The starting design lay against the regulatory protein RecX from Bacteroidota with two helices. Its effects on binding, and those of every swap, come from computation rather than experiment, as do the structures.

RecX: MAAASPGKGLPDDPDKIKARIMRYCAYRERAHSEVRQKLYEYGLRSEAVEELMAWLITENFLNEERYAITYAGSKFRQKQWGRIKIQQQLQQKGVSDYCINKALQEIDEDEYLATINRLIEKKMAIKADNIYEKRHKIARFLIGKGFEPEKVWQQIRTVLP

Starting binder: MKLTEDQEDLLDFLKIMARMFKREPVPPNQIEQLKKILKYELKSGNPFFSKYYDSFMKMIDDGDLEGVEKIKEELEEEFEDEQ

Co-folded model of the target and the binder:
């Protein structure tokens, strides 16, 4: 690994840079784009960055599919995001379509529909002049969280007939 | 407070161990990652990793969160007193 130019408080020893990026990856799953950016912040040039990226992948510190699956599961469970929003966010991080599709498939469909239903019920008290308006306000909320309109309306018909 | 690079690297490793051991169960890939880092740090010449190598390896094998937090606190106090 080529020596980096020192910044304020940044390491100037290639071995310390390598150790630090390994710890960065171990702290939590990282997108390729995150690790690449961190290495540029250490002052590495693109050739050295790509060599270290390849090494991190070989040593299993970095794995795009593992990142995508972890990200999708976390956002679905913690933020209650739908697949459309998760896909958009993973695309913005530069994750391949293959890895995105794998990650979205790991979300259990029964849990997914149950989450839609729970969010509909949570929003039942939303202010509306009539049932038609209420259904549309709830639908906009769920679609805004990234749930598929087709699935949202299917579940609204069940919960708010 | 201003830590040496070796002190920063040591405390950062302890932070990662502590975070990981709060998860139950610890994912196997993360255990493998910690062991690889520790072996590499031993090779790179940071004297703290030489000093604590066997202790840290045992903590990783045992998932010893209490031990990690205790030693991290003690070292943080020691390093602050050196200022």
């Amino acid at each position: 690994m080529a020596a980096a130019s020192p910044g304020k408080g940044l390491p100037d020893d290639p071995d310390k840079i390598k150790a630090r990026i390994m710890r960065y990856c171990a702290y939590r799953e990282r997108a390729h784009s995150e690790v690449r950016q961190k290495l540029y912040e250490y002052g590495l040039r693109s050739e050295a960055v790509e060599e270290l990226m390849a090494w991190l992948i070989t040593e299993n510190f970095l794995n795009e599919e593992r990142y995508a699956i972890t990200y999708a599961g976390s956002k679905f469970r913690q933020k209650q995001w739908g697949r459309i929003k998760i896909q958009q966010q993973l695309q913005q991080k530069g994750v391949s379509d293959y890895c995105i599709n794998k990650a979205l498939q790991e979300i259990d469909e029964d849990e997914y529909l149950a989450t839609i239903n729970r969010l509909i019920e949570k929003k039942m008290a939303i202010k509306a002049d009539n049932i038609y308006e209420k259904r549309h306000k709830i639908a906009r909320f769920l679609i805004g969280k990234g749930f598929e309109p087709e699935k949202v309306w299917q579940q609204i018909r069940t919960v708010l007939p | 407070m201003k830590l040496t690079e070796d002190q920063e690297d040591l405390l950062d490793f302890l932070k990662i161990m502590a975070r990981m051991f709060k998860r139950e169960p610890v994912p196997p890939n993360q255990i493998e990652q910690l062991k690889k880092i520790l072996k590499y740090e031993l090779k790179s010449g940071n004297p703290f990793f030489s000093k604590y190598y066997d202790s840290f390896m045992k903590m990783i094998d045992d998932g010893d969160l209490e031990g990690v937090e205790k030693i991290k606190e003690e070292l943080e106090e020691e390093f602050e007193d050196e200022q």

Binder helix 1 offered Asp6, Asp9 and Asp12 to a basic patch formed by RecX Lys16, Arg20 and Arg23, then ran past the target's Ala26 and Tyr27. Helix 2 laid Ile37 and Tyr40 against RecX Met22 and reached the loop carrying Phe61. This design was the initial baseline.

The first candidate, E5S, shortened a helix 1 glutamate that rested on RecX Lys16. It was predicted to be neutral and was not kept. Serine hydrogen-bonded to the target's Lys16 and Arg20, while binder Ile16 lost touch with RecX Ala26.

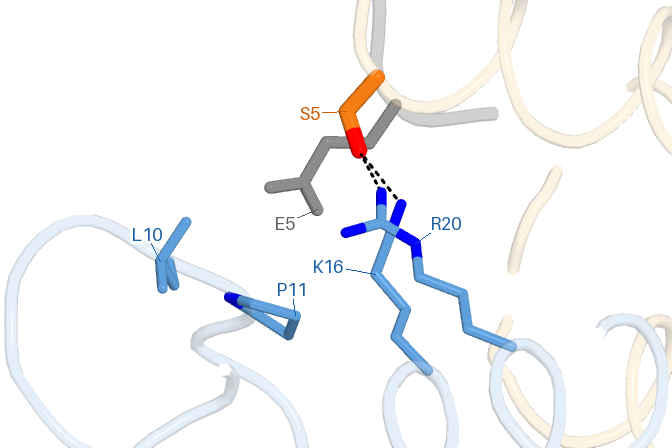
E5S near RecX Lys16 and Arg20, with the old side chain gray, the new one orange and target residues blue. Throughout, dashed lines are the polar contacts of just the one model drawn; only those that persist from model to model count as bonds in the text.

M20I replaced a helix 1 methionine that only grazed RecX Ala26. Predicted binding was stronger, and this became the baseline. Isoleucine made equally little contact, but binder Gln30 gained a hydrogen bond to the Ala26 backbone, so the benefit may have been indirect.

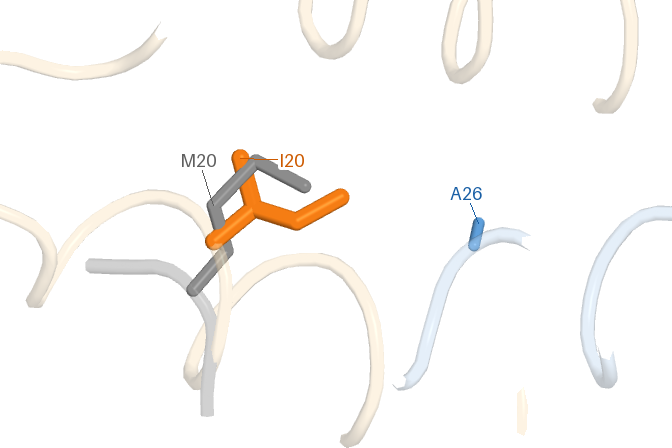
M20I beside RecX Ala26.

E5N removed the charge from Glu5, which in this baseline formed salt bridges with RecX Lys16 and Arg20. Predicted binding was essentially unchanged, and the baseline stayed. Asparagine merely brushed the target's Gly9 and Arg20, suggesting that those bridges mattered little.

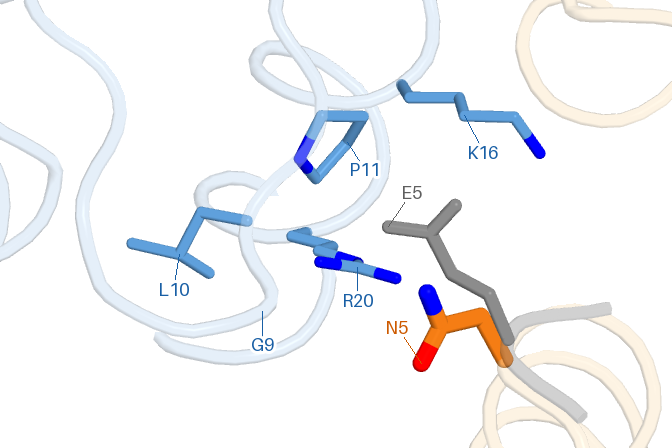
E5N near RecX Gly9, Lys16 and Arg20.

D9Y/K15R/N29D changed an aspartate paired with RecX Arg20 and Arg23, a lysine lying on Tyr27, and a helix 2 asparagine at the fringe of Asn60 and Arg66. The candidate was predicted to bind more weakly. Tyr9 lay against both arginines without offsetting their charge, Arg15 found no lasting contact, and Asp29 remained peripheral. The lost salt bridges are a plausible cause, though no swap was tested alone.

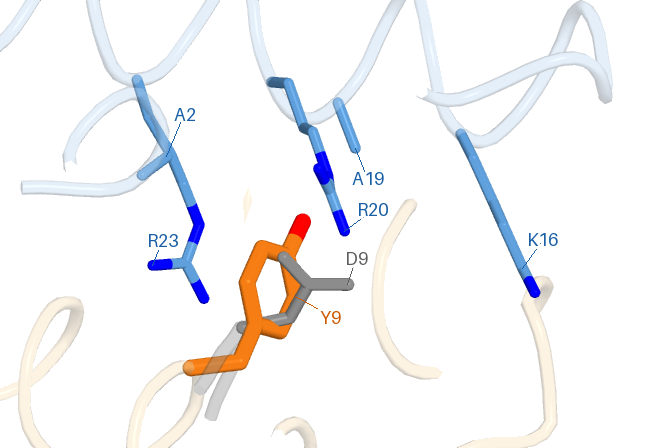
D9Y near RecX Arg20 and Arg23.

Q33F put a ring in place of a helix 2 glutamine that hydrogen-bonded to the RecX Asn60 backbone and leaned on Phe61. The swap was predicted to be neutral and was left behind. Phenylalanine packed against both residues, and the binder's own Arg23 reached the target's Ala26 backbone, perhaps offsetting the backbone hydrogen bonds lost by binder residues 30, 33 and 36.

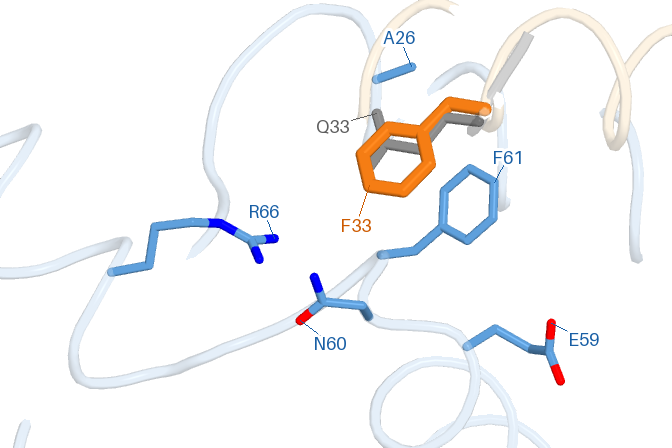
Q33F beside RecX Asn60 and Phe61.

D12E/K36W/I37Y altered a charge partner of RecX Arg23, a lysine that held Glu59 and touched Phe61, and the isoleucine nestled among Met22, Arg23 and Phe61. Predicted binding was far weaker, with no reliable placement of the binder. Large rings may have crowded this central surface, and tryptophan could not replace the salt bridge to Glu59.

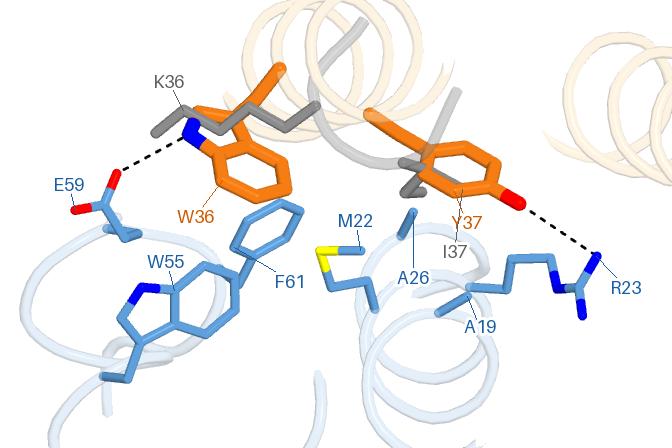
K36W and I37Y near RecX Met22, Arg23, Glu59 and Phe61.

In E5P/R19F/Q30F, Glu5 had been paired with the basic patch, while Arg19 and Gln30 had hydrogen-bonded to the backbones of RecX Tyr27 and Ala26, respectively. The combination was predicted to be deleterious. Pro5 and Phe19 scarcely reached the target, and Phe30 made no persistent contact. Since Glu5 had been replaceable before, the lost backbone bonds are suspects, though proline may have had its own cost.

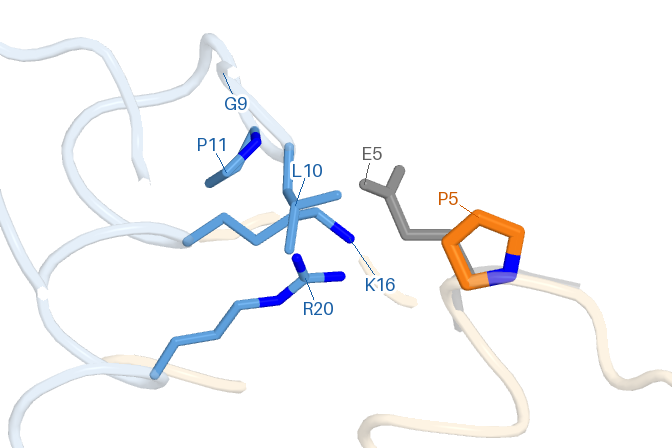
E5P near RecX Lys16 and Arg20.

K36N/Y40E/E41W reworked helix 2, where Lys36 held RecX Glu59, Tyr40 covered Lys18, Met22 and Trp55, and Glu41 paired with Arg23 beside Ala19. This candidate was predicted to bind much more weakly, and its position on the target was uncertain. Removing salt-bridge partners while putting a charge on a largely nonpolar patch could explain that.

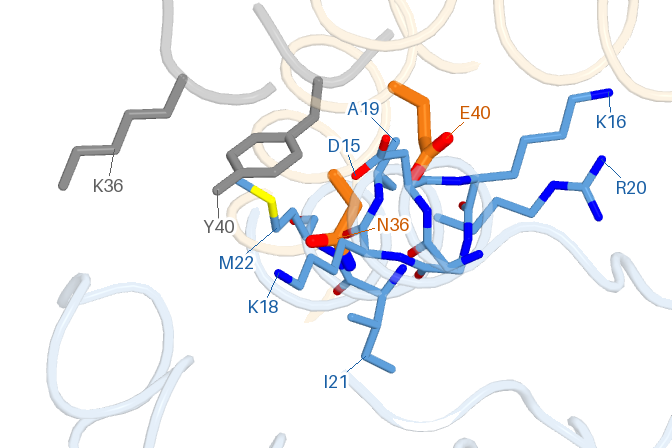
Y40E and K36N laid onto the baseline pose, with RecX Lys18, Ala19 and Met22.

D6Y/D9W/E41Q exchanged acids that paired with the target's basic patch: Asp6 with Lys16, Asp9 with Arg20 and Arg23, and Glu41 with Arg23. Predicted binding fell sharply, and no dependable complex emerged. The patch probably needed those countercharges, although the added bulk could also have interfered.

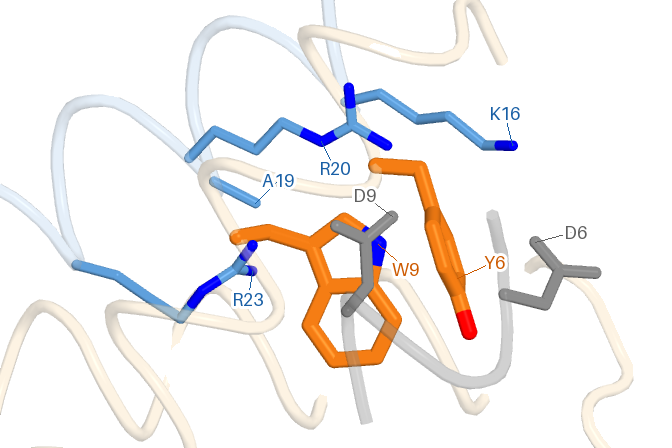
D9W and D6Y laid onto the baseline pose, with RecX Lys16, Arg20 and Arg23.

Y40L traded the ring over RecX Lys18, Met22 and Trp55 for an aliphatic side chain. It was predicted to be neutral, so tyrosine stayed. Leucine missed Trp55 but packed against the target's Asp15, Lys18, Ala19 and Met22, suggesting that nonpolar bulk sufficed.

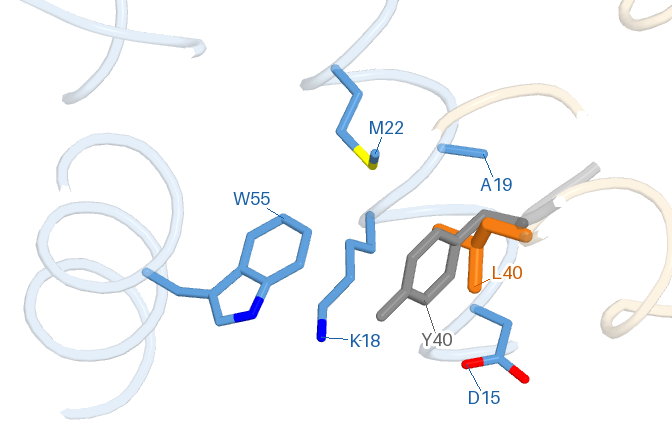
Y40L among RecX Asp15, Lys18, Ala19, Met22 and Trp55.

Y40P put proline in place of that same tyrosine. The swap was predicted to be strongly deleterious and left the binding pose unresolved. Unlike leucine, proline offers little reach and lacks the backbone NH that a helix needs, so it probably disturbed both the packing and helix 2.

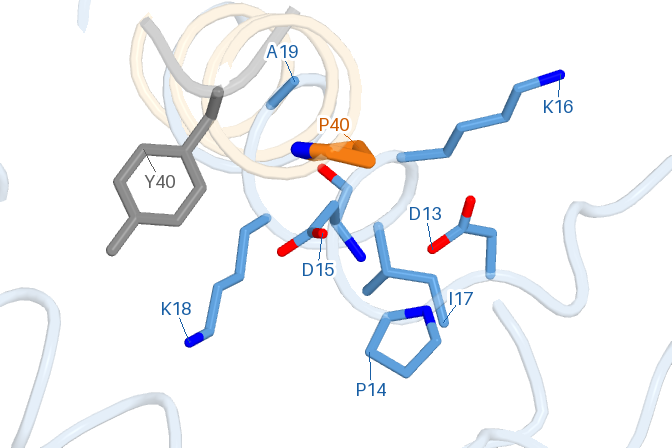
Y40P laid onto the baseline pose, with RecX Asp15, Lys18 and Ala19.

K15T/R19L/Q33M changed both basic residues lying on RecX Tyr27 and the glutamine at Asn60 and Phe61. Predicted binding hardly moved, and the baseline held. Thr15 only skimmed Tyr27, while Leu19 and Met33 kept their packing without the backbone hydrogen bonds. Binder Arg23 replaced Gln30 at the target's Ala26 backbone. Evidently the bond from position 19 was not indispensable in this setting.

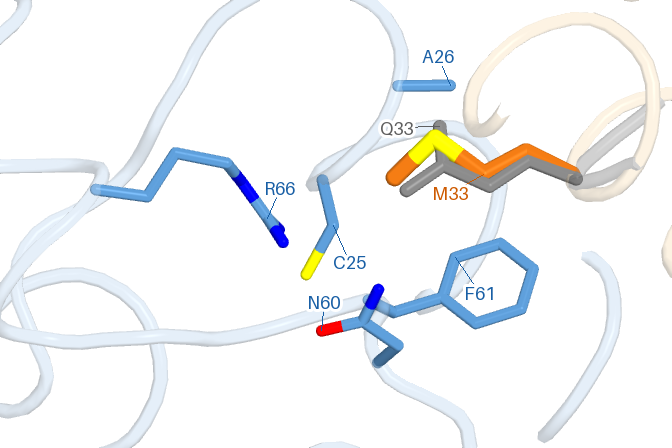
Q33M near RecX Asn60 and Phe61.

D6Y/I37F/E41Y placed aromatics at the acids paired with RecX Lys16 and Arg23 and at the isoleucine on Met22 and Phe61. The candidate was predicted to bind far more weakly and could not be placed with confidence. Lost charge pairing and crowding at position 37 are both possible causes.

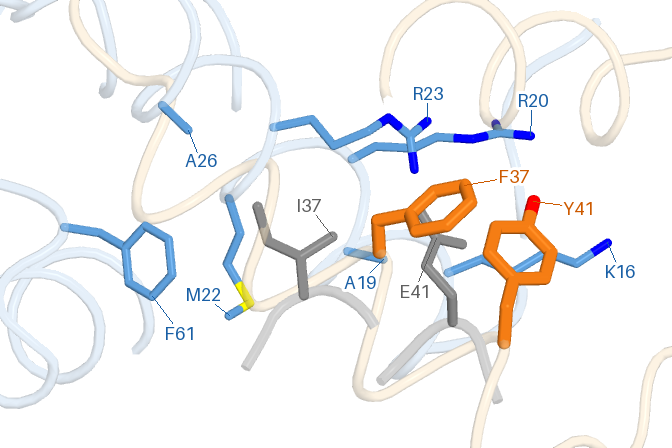
I37F and E41Y laid onto the baseline pose, with RecX Ala19, Met22, Arg23 and Phe61.

Q33Y returned to the glutamine at RecX Asn60 and Phe61. It was predicted to be neutral and was not adopted. Tyrosine kept the Asn60 backbone bond, packed against both residues and hydrogen-bonded to the target's Arg66. Binder Gln30, however, let go of Ala26, which may have cancelled any gain.

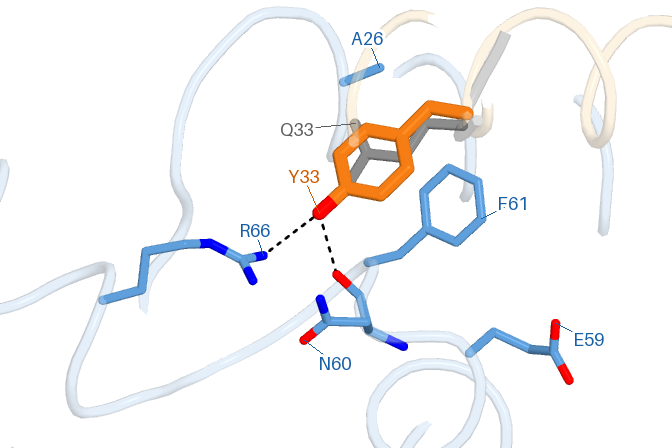
Q33Y near RecX Asn60, Phe61 and Arg66.

I16V/R19H/Q30K changed the isoleucine on RecX Arg23, Ala26 and Tyr27, along with the residues bonded to the Tyr27 and Ala26 backbones. This candidate was predicted to bind more tightly, and all three swaps entered the baseline. Each preserved its predecessor's contacts, while Lys30 added a salt bridge to RecX Glu29 and binder Ile20 settled against Ala26. Either addition may have helped, but no single swap can be credited.

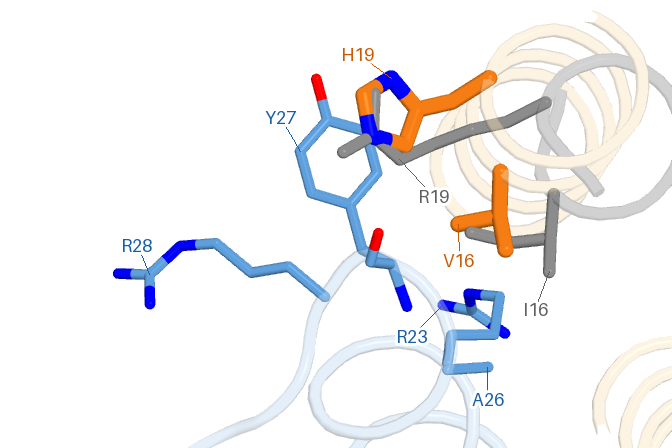
I16V and R19H near RecX Arg23, Ala26 and Tyr27.

N29Y enlarged a binder asparagine that now fell just shy of firm contact with RecX Glu29 and Arg66. The swap was predicted to be beneficial and was carried forward. Tyrosine hydrogen-bonded to both and packed against Arg66, its length apparently spanning a gap that asparagine and aspartate had not.

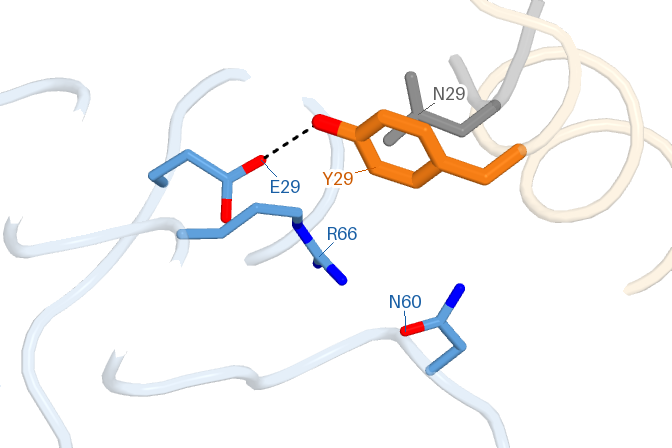
N29Y near RecX Glu29, Asn60 and Arg66.

Q33R gave a positive charge to the position that bonded to RecX Asn60 and lay on Phe61. Predicted binding was weaker, so glutamine stayed. Arginine still touched Phe61 but sat close to the target's Arg66, and binder Tyr29 lost its hydrogen bonds while Ile20 left Ala26. Since uncharged replacements had been tolerated on an earlier baseline, repulsion is the likely reason.

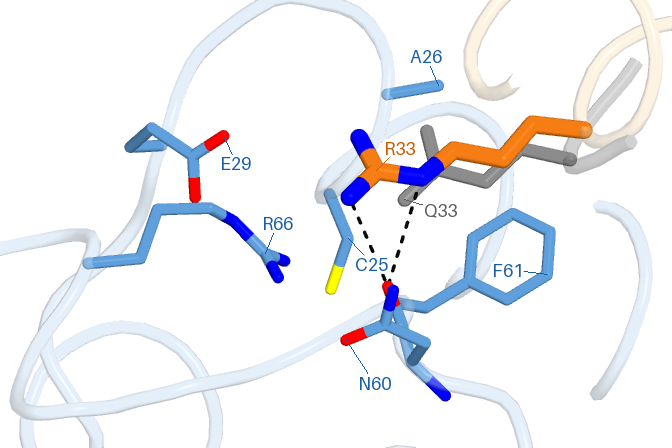
Q33R near RecX Glu29, Phe61 and Arg66.

The best design therefore carried I16V/R19H/M20I/N29Y/Q30K. It was predicted to bind much more tightly than the start, with a confidently modelled interface.

Final binder: MKLTEDQEDLLDFLKVMAHIFKREPVPPYKIEQLKKILKYELKSGNPFFSKYYDSFMKMIDDGDLEGVEKIKEELEEEFEDEQ

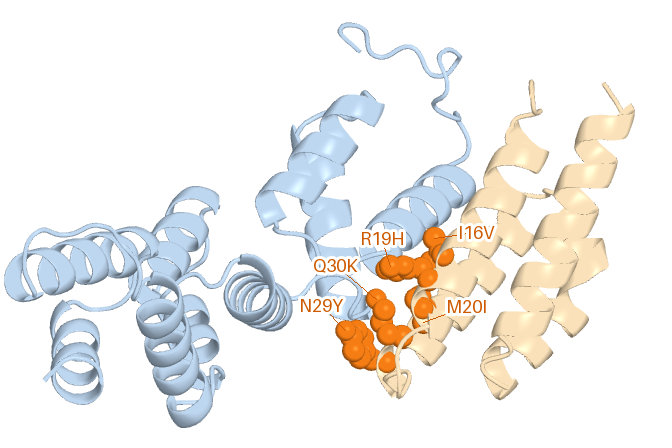
The final complex, with RecX pale blue, the binder pale orange and side chains that differ from the start as orange spheres.

The predictions favor a binder that meets RecX Lys16, Arg20 and Arg23 with acids at positions 6, 9, 12 and 41, and the target's Glu59 with Lys36, although these were only changed in combinations. Beside them belongs nonpolar packing: isoleucine at 37 against Met22 and Phe61, tyrosine or leucine at 40, and compact aliphatics at 16 and 20 around Ala26.

At the rim, they favor hydrogen-bond donors such as His19 and Lys30 for the backbones of RecX Tyr27 and Ala26, and tyrosine at 29 to reach the target's Glu29 and Arg66. Binder position 5 accepted small polar residues, and 33 accepted varied uncharged ones. The predictions argue against a positive charge at 33, proline at 40, and combinations that strip the central acids or put large rings at 37.